# Shaping a nanobody against a SnoaL-like protein

The target is a SnoaL-like domain-containing protein from Actinomycetes.

Target sequence: MDAEAALRGLMTAIDEHRWDDLEGYLHPGFTCVLVHTGERFGRDEWIRFNAEYPGFDRLRVEELVASAEHAACRSHVTSTGPTGGQHFACASFARMSDGLIIDLTEVWTDVQQEAPLGTRPRIDAAPAT

Starting nanobody: QVQLVESGGGLVRPGGSLRLSCAASGSIRIFAIMGWYRQAPGKQRELVARISSLGGTDYADSVKGRFTISRDNAKNAVYLQMNSLKPEDTAVYYCNAKSFSDGYEEYWGQGTQVTVSS

This is the structural model for those sequences.
Amino acid sequence: MDAEAALRGLMTAIDEHRWDDLEGYLHPGFTCVLVHTGERFGRDEWIRFNAEYPGFDRLRVEELVASAEHAACRSHVTSTGPTGGQHFACASFARMSDGLIIDLTEVWTDVQQEAPLGTRPRIDAAPAT
Amino acid sequence: QVQLVESGGGLVRPGGSLRLSCAASGSIRIFAIMGWYRQAPGKQRELVARISSLGGTDYADSVKGRFTISRDNAKNAVYLQMNSLKPEDTAVYYCNAKSFSDGYEEYWGQGTQVTVSS
């Protein structure tokens, strides 16, 4: 598989909850890193994590770019959370070996969230000294 | 060593409420999934609710709308707010935590009794 077909196929299998199909896209030496948590998975652990992930609904690839040995995509993910539906943006970066994905690096963030308190200047309030 | 310690169980009348708490000690590790399971006498342990570190949730059909799971990642704690309790909710409730990073690990608490009776 070329890099675009491999990453798109993997993301489609996740979107469709086809957990038994994920292995076919992944090199036996596969690793995944989640940048936002620092978690690092082997192939079997990553498949299990996806299959057990609470409340996962859909994954829609919004943009994908590829070269000969790399592909990256930006996806919109929906899931069920404590207060109702959740939305995430996910950036996924794949590296190919032997026609399979051998490395995957991902970054996830909530969408439509407010900036964390104390991380932005206060423009409309008088500063305390 | 990681230890999960549950609290908040007890005796309550039908229609009442309880809040279960579980804290992990002995680890600074992020647990990807934390949750609550229950086991009634003579039955198999069943999932009640689980929550990811990013807030994704999943509930057993029998508790949807009545139970709410939440977590505090900074405290390595998970909570179960149980409202509109029924006699069928009577069970030992077990805290569970899973890590998939650097190998699969799963931890269980010792359980806390919840009894719903007139």

All structures and binding changes here come from a model's assessment of each mutant's interface, not from measurement.

## The three binding loops

What happens when serine goes into both CDR2 and CDR3, as L54S+Y104S?

Result: The mutant is predicted to bind far worse than the start. The binder's Leu54 rests on target Phe88, and its Tyr104 lies against target Arg48 and hydrogen-bonds to it. With serines, probably too short to cover either surface, the model cannot place the binder reliably.

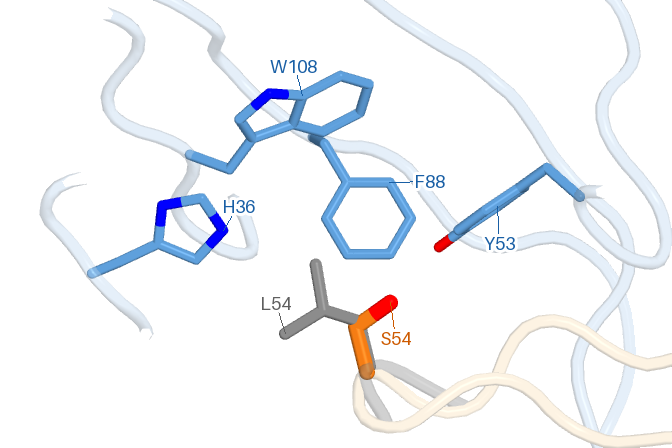
L54S overlaid on the earlier pose, with the old side chain gray, the new one orange, and target His36, Tyr53, Phe88 and Trp108 blue. In every panel, a dashed line is a polar contact in that particular model; the text follows the consensus of the predictions, so the two can differ.

What about larger side chains in CDR1 and CDR3, with I33F+S101K?

Result: This pair ranks far lower, with no dependable pose. The binder's Ile33 fits against target Glu52, Tyr53 and Pro54, where a ring may be too bulky. Its Ser101 touches target Glu39, but offering that acid a lysine does not rescue the pair.

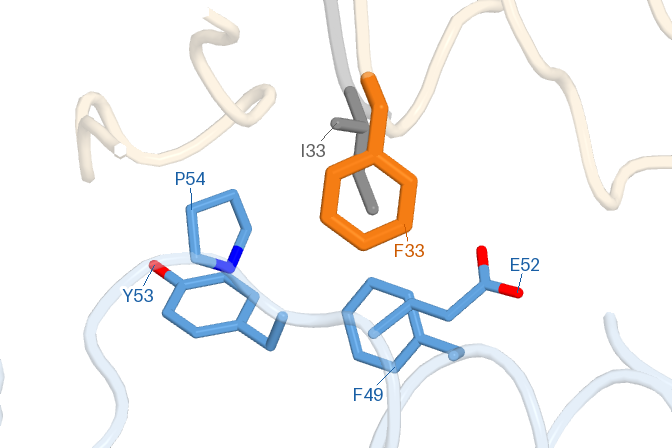
I33F beside target Phe49, Glu52, Tyr53 and Pro54.

How does CDR3 respond to F100L+Y104N?

Result: The swaps are predicted to diminish binding sharply. The binder's Phe100 nestles among target Phe41, Arg48, Phe49 and Glu52, while its Tyr104 also meets Arg48. Flat rings suit aromatic neighbours and arginine's planar tip, which may explain why no convincing complex forms without them.

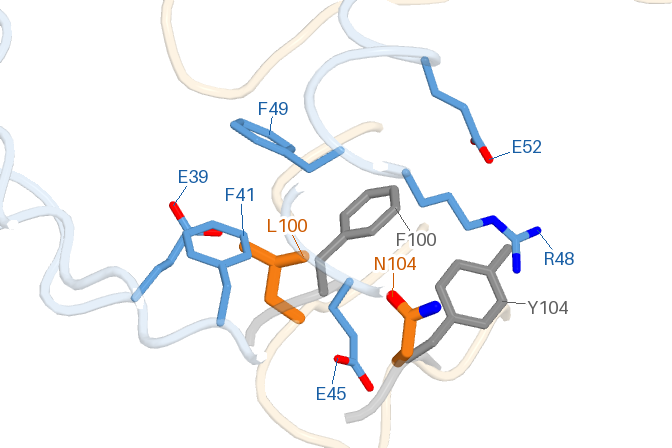
F100L+Y104N on the earlier pose, with target Phe41, Arg48, Phe49 and Glu52.

And G103A+Y104R, further along that loop?

Result: It scores far below the start, and its placement is uncertain. Binder Gly103 only grazes target Glu45, though alanine could restrict the loop. Replacing binder Tyr104 with arginine would also bring a positive charge near target Arg48, a plausible source of repulsion.

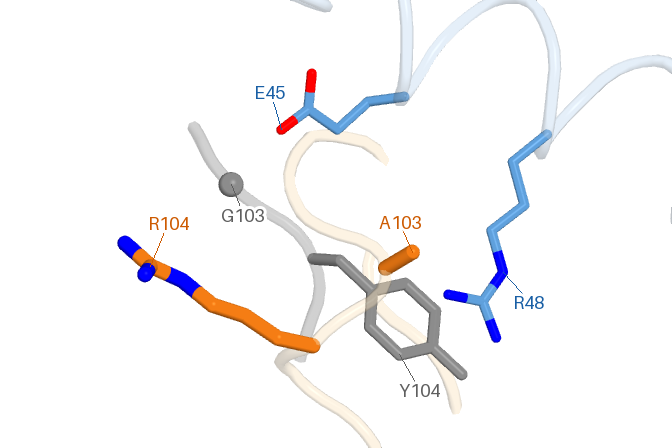
G103A+Y104R on the earlier pose, near target Glu45 and Arg48.

What if serines in CDR2 and CDR3 change together, as S52A+S101D?

Result: The mutant ranks higher and becomes the current lead. Binder Ala52 gives up serine's hydrogen bond to target Tyr53 but still sits against that residue and Pro54. Binder Asp101 stays beside target Glu39 and adds a hydrogen bond to the Arg40 backbone, a natural role for a carboxylate. The binder's Ile30 also gains target Thr37 and Glu39, while its Phe100 trades target Glu52 for Glu45. Either swap could be responsible.

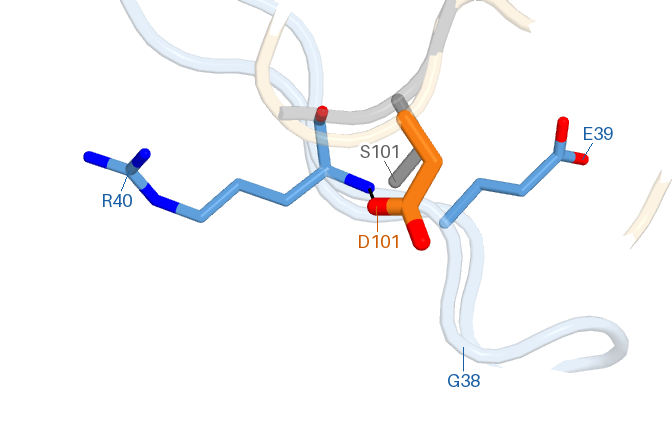
S101D beside target Gly38, Glu39 and Arg40.

Building on that, what does A32S+L54F do in CDR1 and CDR2?

Result: It is predicted to boost binding, so the current lead now carries these swaps too. Binder Ser32 keeps alanine's contact with target Phe49 and hydrogen-bonds to Glu39, as binder Ser53 now does. Where leucine touches target His36, Phe88 and Trp108, binder Phe54 also reaches Thr109 and Asp110. The CDR2 backbone bonds to target Tyr53 and releases Gly55, Thr80 and Gln86. Both the hydroxyl and the broader ring plausibly contribute.

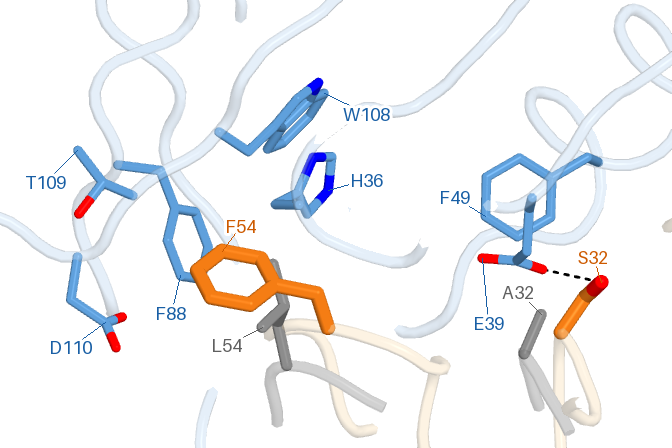
A32S+L54F with target His36, Glu39, Phe49, Phe88 and Trp108.

Suppose the small residues at binder positions 32 and 52 grow. How does S32N+A52M fare?

Result: It is predicted to bind far worse than the current lead. Binder Ser32 fits against target Glu39 and Phe49, and binder Ala52 against target Tyr53 and Pro54. The mutant finds no trustworthy pose, suggesting that at least one site lacks room.

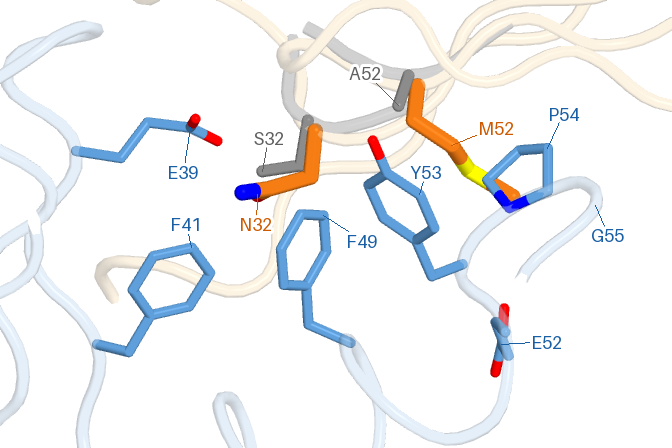
S32N+A52M on the earlier pose, with target Glu39, Phe49, Tyr53 and Pro54.

What comes of exchanging phenylalanines in CDR2 and CDR3, through F54H+F100L?

Result: The mutant ranks far lower. Binder His54 keeps most of the old ring's neighbours and adds hydrogen bonds to target Asp110. Binder Leu100 retains target Phe41, Arg48 and Phe49 but loses Glu45, and the backbone bond between binder Asp102 and target Arg40 disappears. New polar contacts apparently cannot replace the phenylalanines' fit.

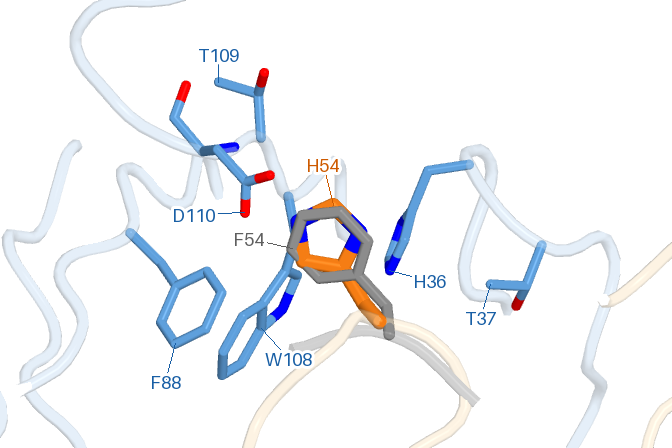
F54H among target His36, Phe88, Trp108, Thr109 and Asp110.

## The flanks of CDR1 and CDR2

How do neighbouring leucines in CDR1, I30L+F31L, compare?

Result: They score far below the current lead. Binder Ile30 leans on target Glu39, which binder Phe31 merely brushes. Neither leucine holds a lasting contact, and the nanobody shifts, losing hydrogen bonds to target Glu39 and Glu52. The original residues may help shape the loop.

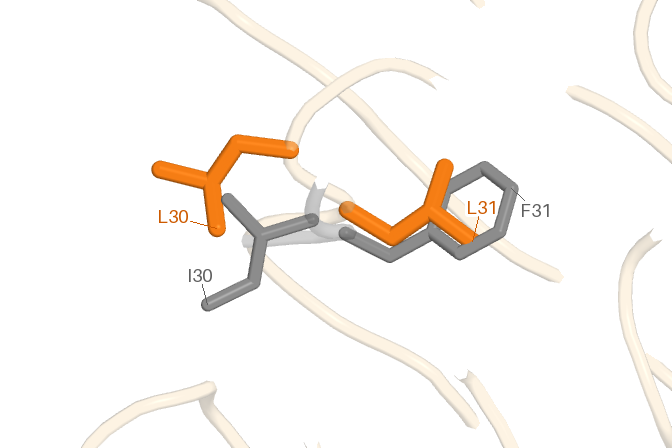
I30L+F31L, with the old binder overlaid on the new pose and no target residue near enough to draw.

What follows when R50L+D58Y replaces opposite charges in CDR2?

Result: The mutant ranks about level, and the current lead stays. Binder Leu50 still touches target Pro54 but lacks arginine's hydrogen bond to the Glu52 backbone. Binder Tyr58 keeps target Pro54 and adds Gly55, while binder Phe54 loses target Asp110. These positions may be tolerant, or gains and losses may cancel.

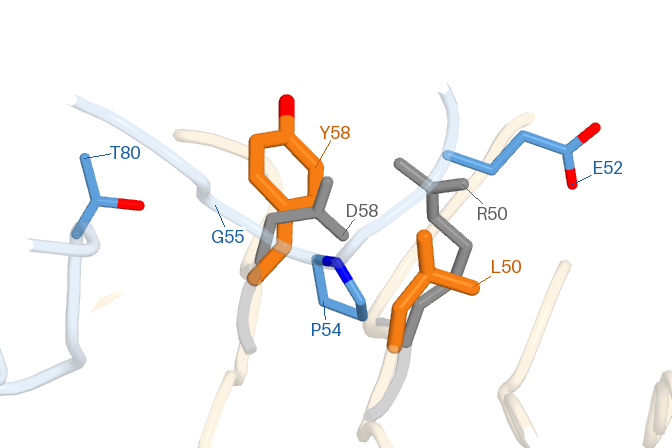
R50L+D58Y near target Glu52, Pro54, Gly55 and Thr80.

What if leucine returns to binder position 54, within F54L+Y59V?

Result: The pair is predicted to diminish binding. Leucine keeps target His36, Phe88 and Trp108 but no longer reaches Thr109 or Asp110, and valine loses the contact that binder Tyr59 makes with target Pro82. CDR2 backbone bonds move from target Tyr53 to Gln86 and Gly55. Reduced coverage at either position could explain the decline.

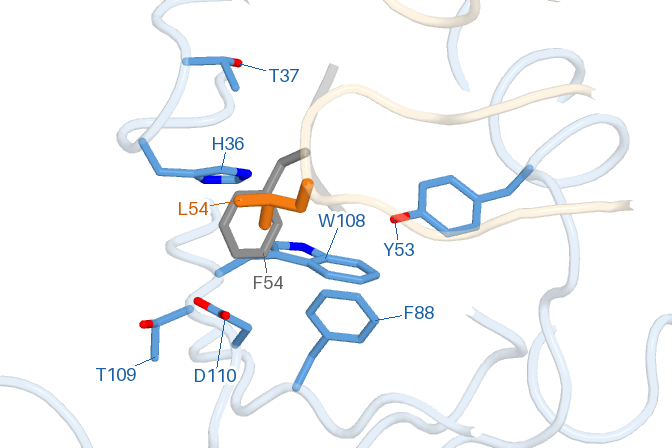
F54L with target His36, Phe88, Trp108, Thr109 and Asp110.

## Around target Glu39, Phe49 and Tyr53

Where does A52L+F100Y land, adding carbons in CDR2 and a hydroxyl in CDR3?

Result: It scores far below the current lead, and the model settles on no clear arrangement. Leucine may crowd target Tyr53 and Pro54, where alanine fits. Tyrosine's hydroxyl may likewise lack space in phenylalanine's site by target Phe41 and Phe49.

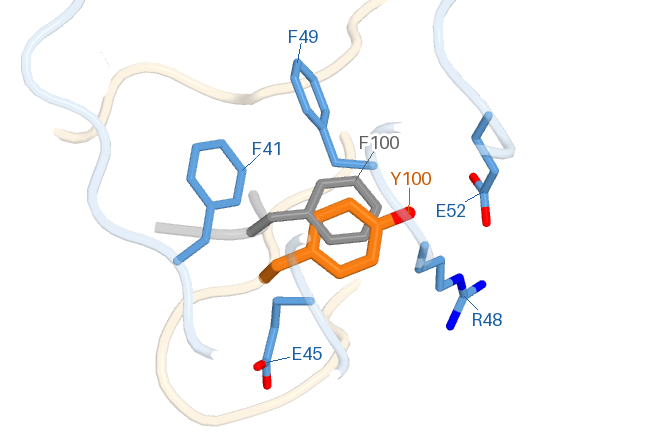
F100Y on the earlier pose, among target Phe41, Glu45, Arg48 and Phe49.

What do arginines in CDR1 and CDR3 bring, as S32R+K98R?

Result: The mutant is predicted to bind far worse. Binder Arg32 forms a salt bridge with target Glu39 in place of serine's hydrogen bond, and binder Arg98 preserves lysine's bridge to target Glu52. However, the binder's Ile30 and Ser53 lose target Glu39, and its Ile33 loses target Phe49. The extra bulk seems to cost more than the charge pairing returns.

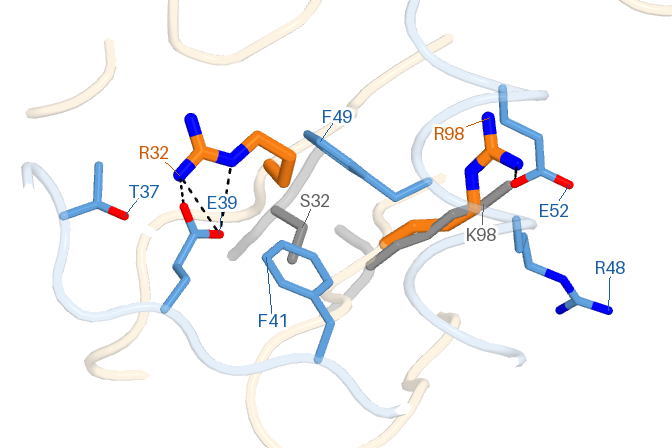
S32R+K98R with target Glu39, Arg48, Phe49 and Glu52.

How about S53D+F100I, an acid in CDR2 and a branched chain in CDR3?

Result: It ranks far lower and yields no credible pose. Binder Ser53 hydrogen-bonds to target Glu39, which aspartate would probably repel. Isoleucine may also fit poorly against target Phe41 and Phe49, where the flat ring lies.

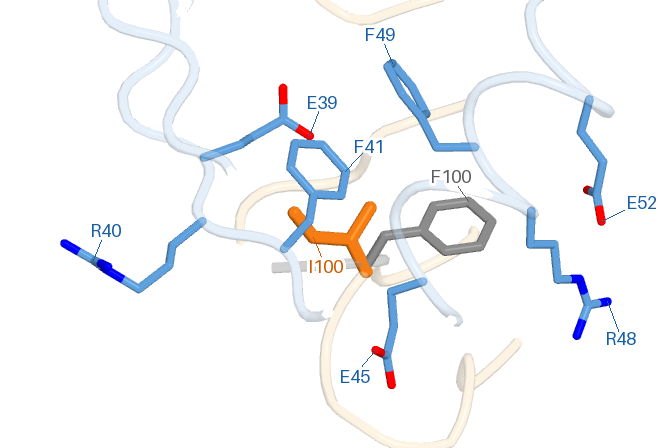
F100I on the earlier pose, with target Phe41, Glu45, Arg48 and Phe49.

## The tips of CDR2 and CDR3

What if the ring at CDR2's tip moves one place, through S53W+F54N?

Result: This is predicted to diminish binding greatly. Binder Trp53 touches target Thr37 but forfeits serine's bond to Glu39. Binder Asn54 hydrogen-bonds to target Tyr53 and Gln86, yet of the surface phenylalanine covers it keeps only Trp108. New hydrogen bonds along the loop appear not to compensate.

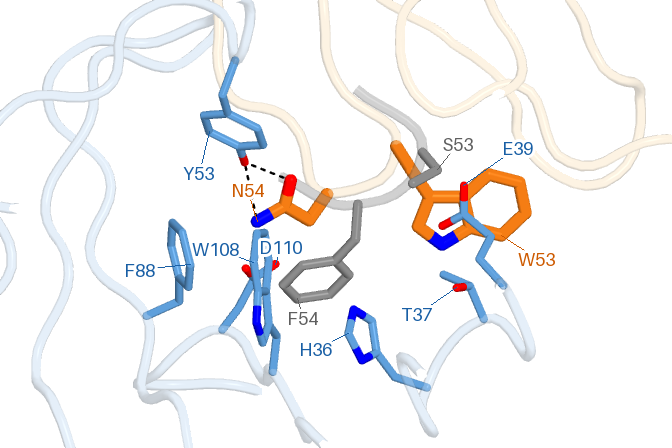
S53W+F54N near target Thr37, Glu39, Tyr53, Phe88 and Trp108.

How do larger aromatics in both loops, D58Y+Y104W, perform?

Result: Predicted binding is essentially unchanged, and the swaps are not kept. Binder Tyr58 meets target Pro54, as aspartate does. Binder Trp104 still lies against target Arg48 without tyrosine's hydrogen bond, suggesting that the ring matters more than the hydroxyl. CDR3 loses its bonds to the target's Arg40 backbone but now bonds to Glu45.

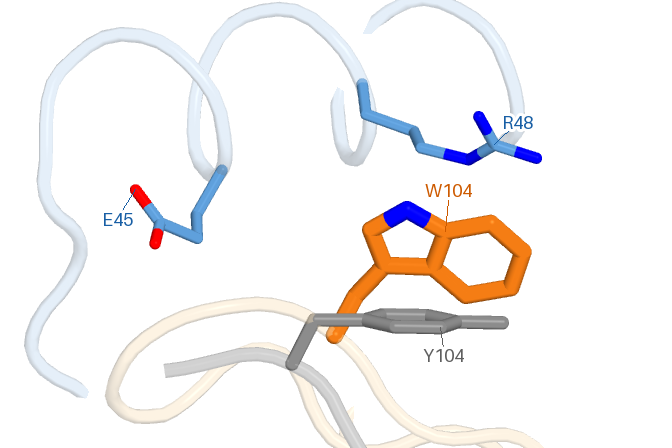
Y104W beside target Glu45 and Arg48.

What does S53Y+F54M do at the tip of CDR2?

Result: The mutant scores far below the current lead. The nanobody shifts, and neither new residue keeps a consistent hold on the target. Serine's bond to target Glu39 is gone, along with phenylalanine's fit against target His36, Phe88 and Trp108. Tyrosine may be too large, or methionine too flexible.

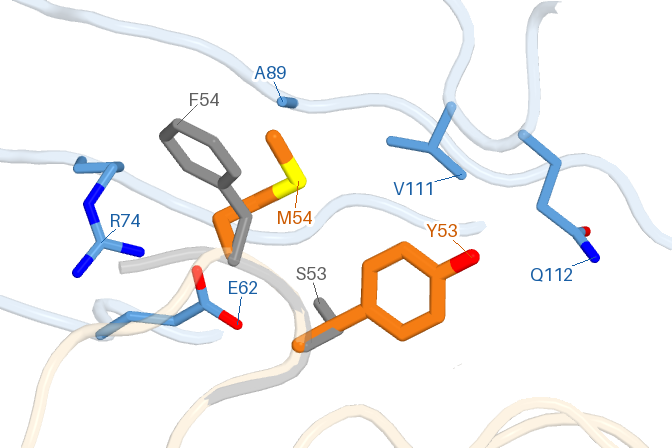
S53Y+F54M, with the old binder overlaid on the new pose, near target Glu62, Arg74, Ala89, Val111 and Gln112.

And proline in CDR2 with tyrosine in CDR3, A52P+D101Y?

Result: The pair ranks far lower. Binder Pro52 keeps alanine's contacts with target Tyr53 and Pro54, although binder Gly56 loses its bond to Tyr53. Binder Tyr101 only skims target Glu39 and Arg40, and neither it nor binder Asp102 bonds to the Arg40 backbone. Loosening from that target strand is a plausible cause, as is proline's rigidity.

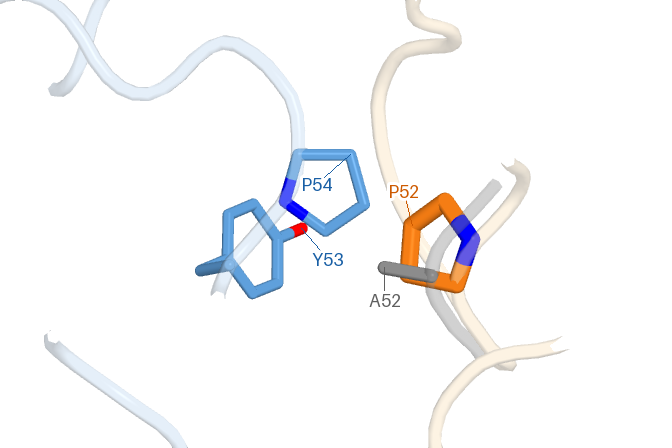
A52P against target Tyr53 and Pro54.

## The whole interface

The best design carries A32S+S52A+L54F+S101D. It ranks far higher than the start, and its interface is predicted with confidence.

Final sequence: QVQLVESGGGLVRPGGSLRLSCAASGSIRIFSIMGWYRQAPGKQRELVARIASFGGTDYADSVKGRFTISRDNAKNAVYLQMNSLKPEDTAVYYCNAKSFDDGYEEYWGQGTQVTVSS

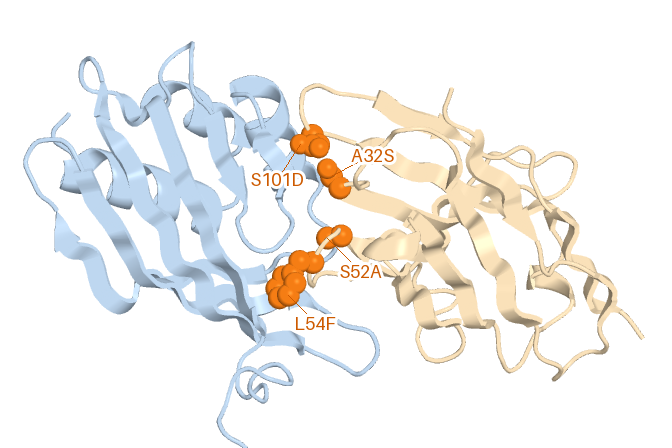
The final complex, with the target pale blue, the binder pale orange and side chains that differ from the start as orange spheres.

So what does this target want? Since swaps come in pairs, each position's preference is an inference. The predictions favor aromatic anchors on the binder: Phe54 against target His36, Phe88 and Trp108, Phe100 against target Phe41, Arg48 and Phe49, and tyrosine or tryptophan at 104 against target Arg48.

Between the anchors, they favor small binder residues: alanine at 52, and serines at 32 and 53 that hydrogen-bond to target Glu39. The favored binder also holds the target's Arg40 backbone through its own Asp101 and Asp102, pairs its Lys98 with target Glu52, and retains its Ile30, Phe31, Ile33 and Tyr59. Binder position 58, and perhaps 50, looks more forgiving.

The predictions argue against bulk at binder positions 32, 52 and 53, against replacing either anchoring phenylalanine, and against removing the ring at 104. Even a new salt bridge or hydrogen bond appears a poor trade when it disturbs the close fit around it.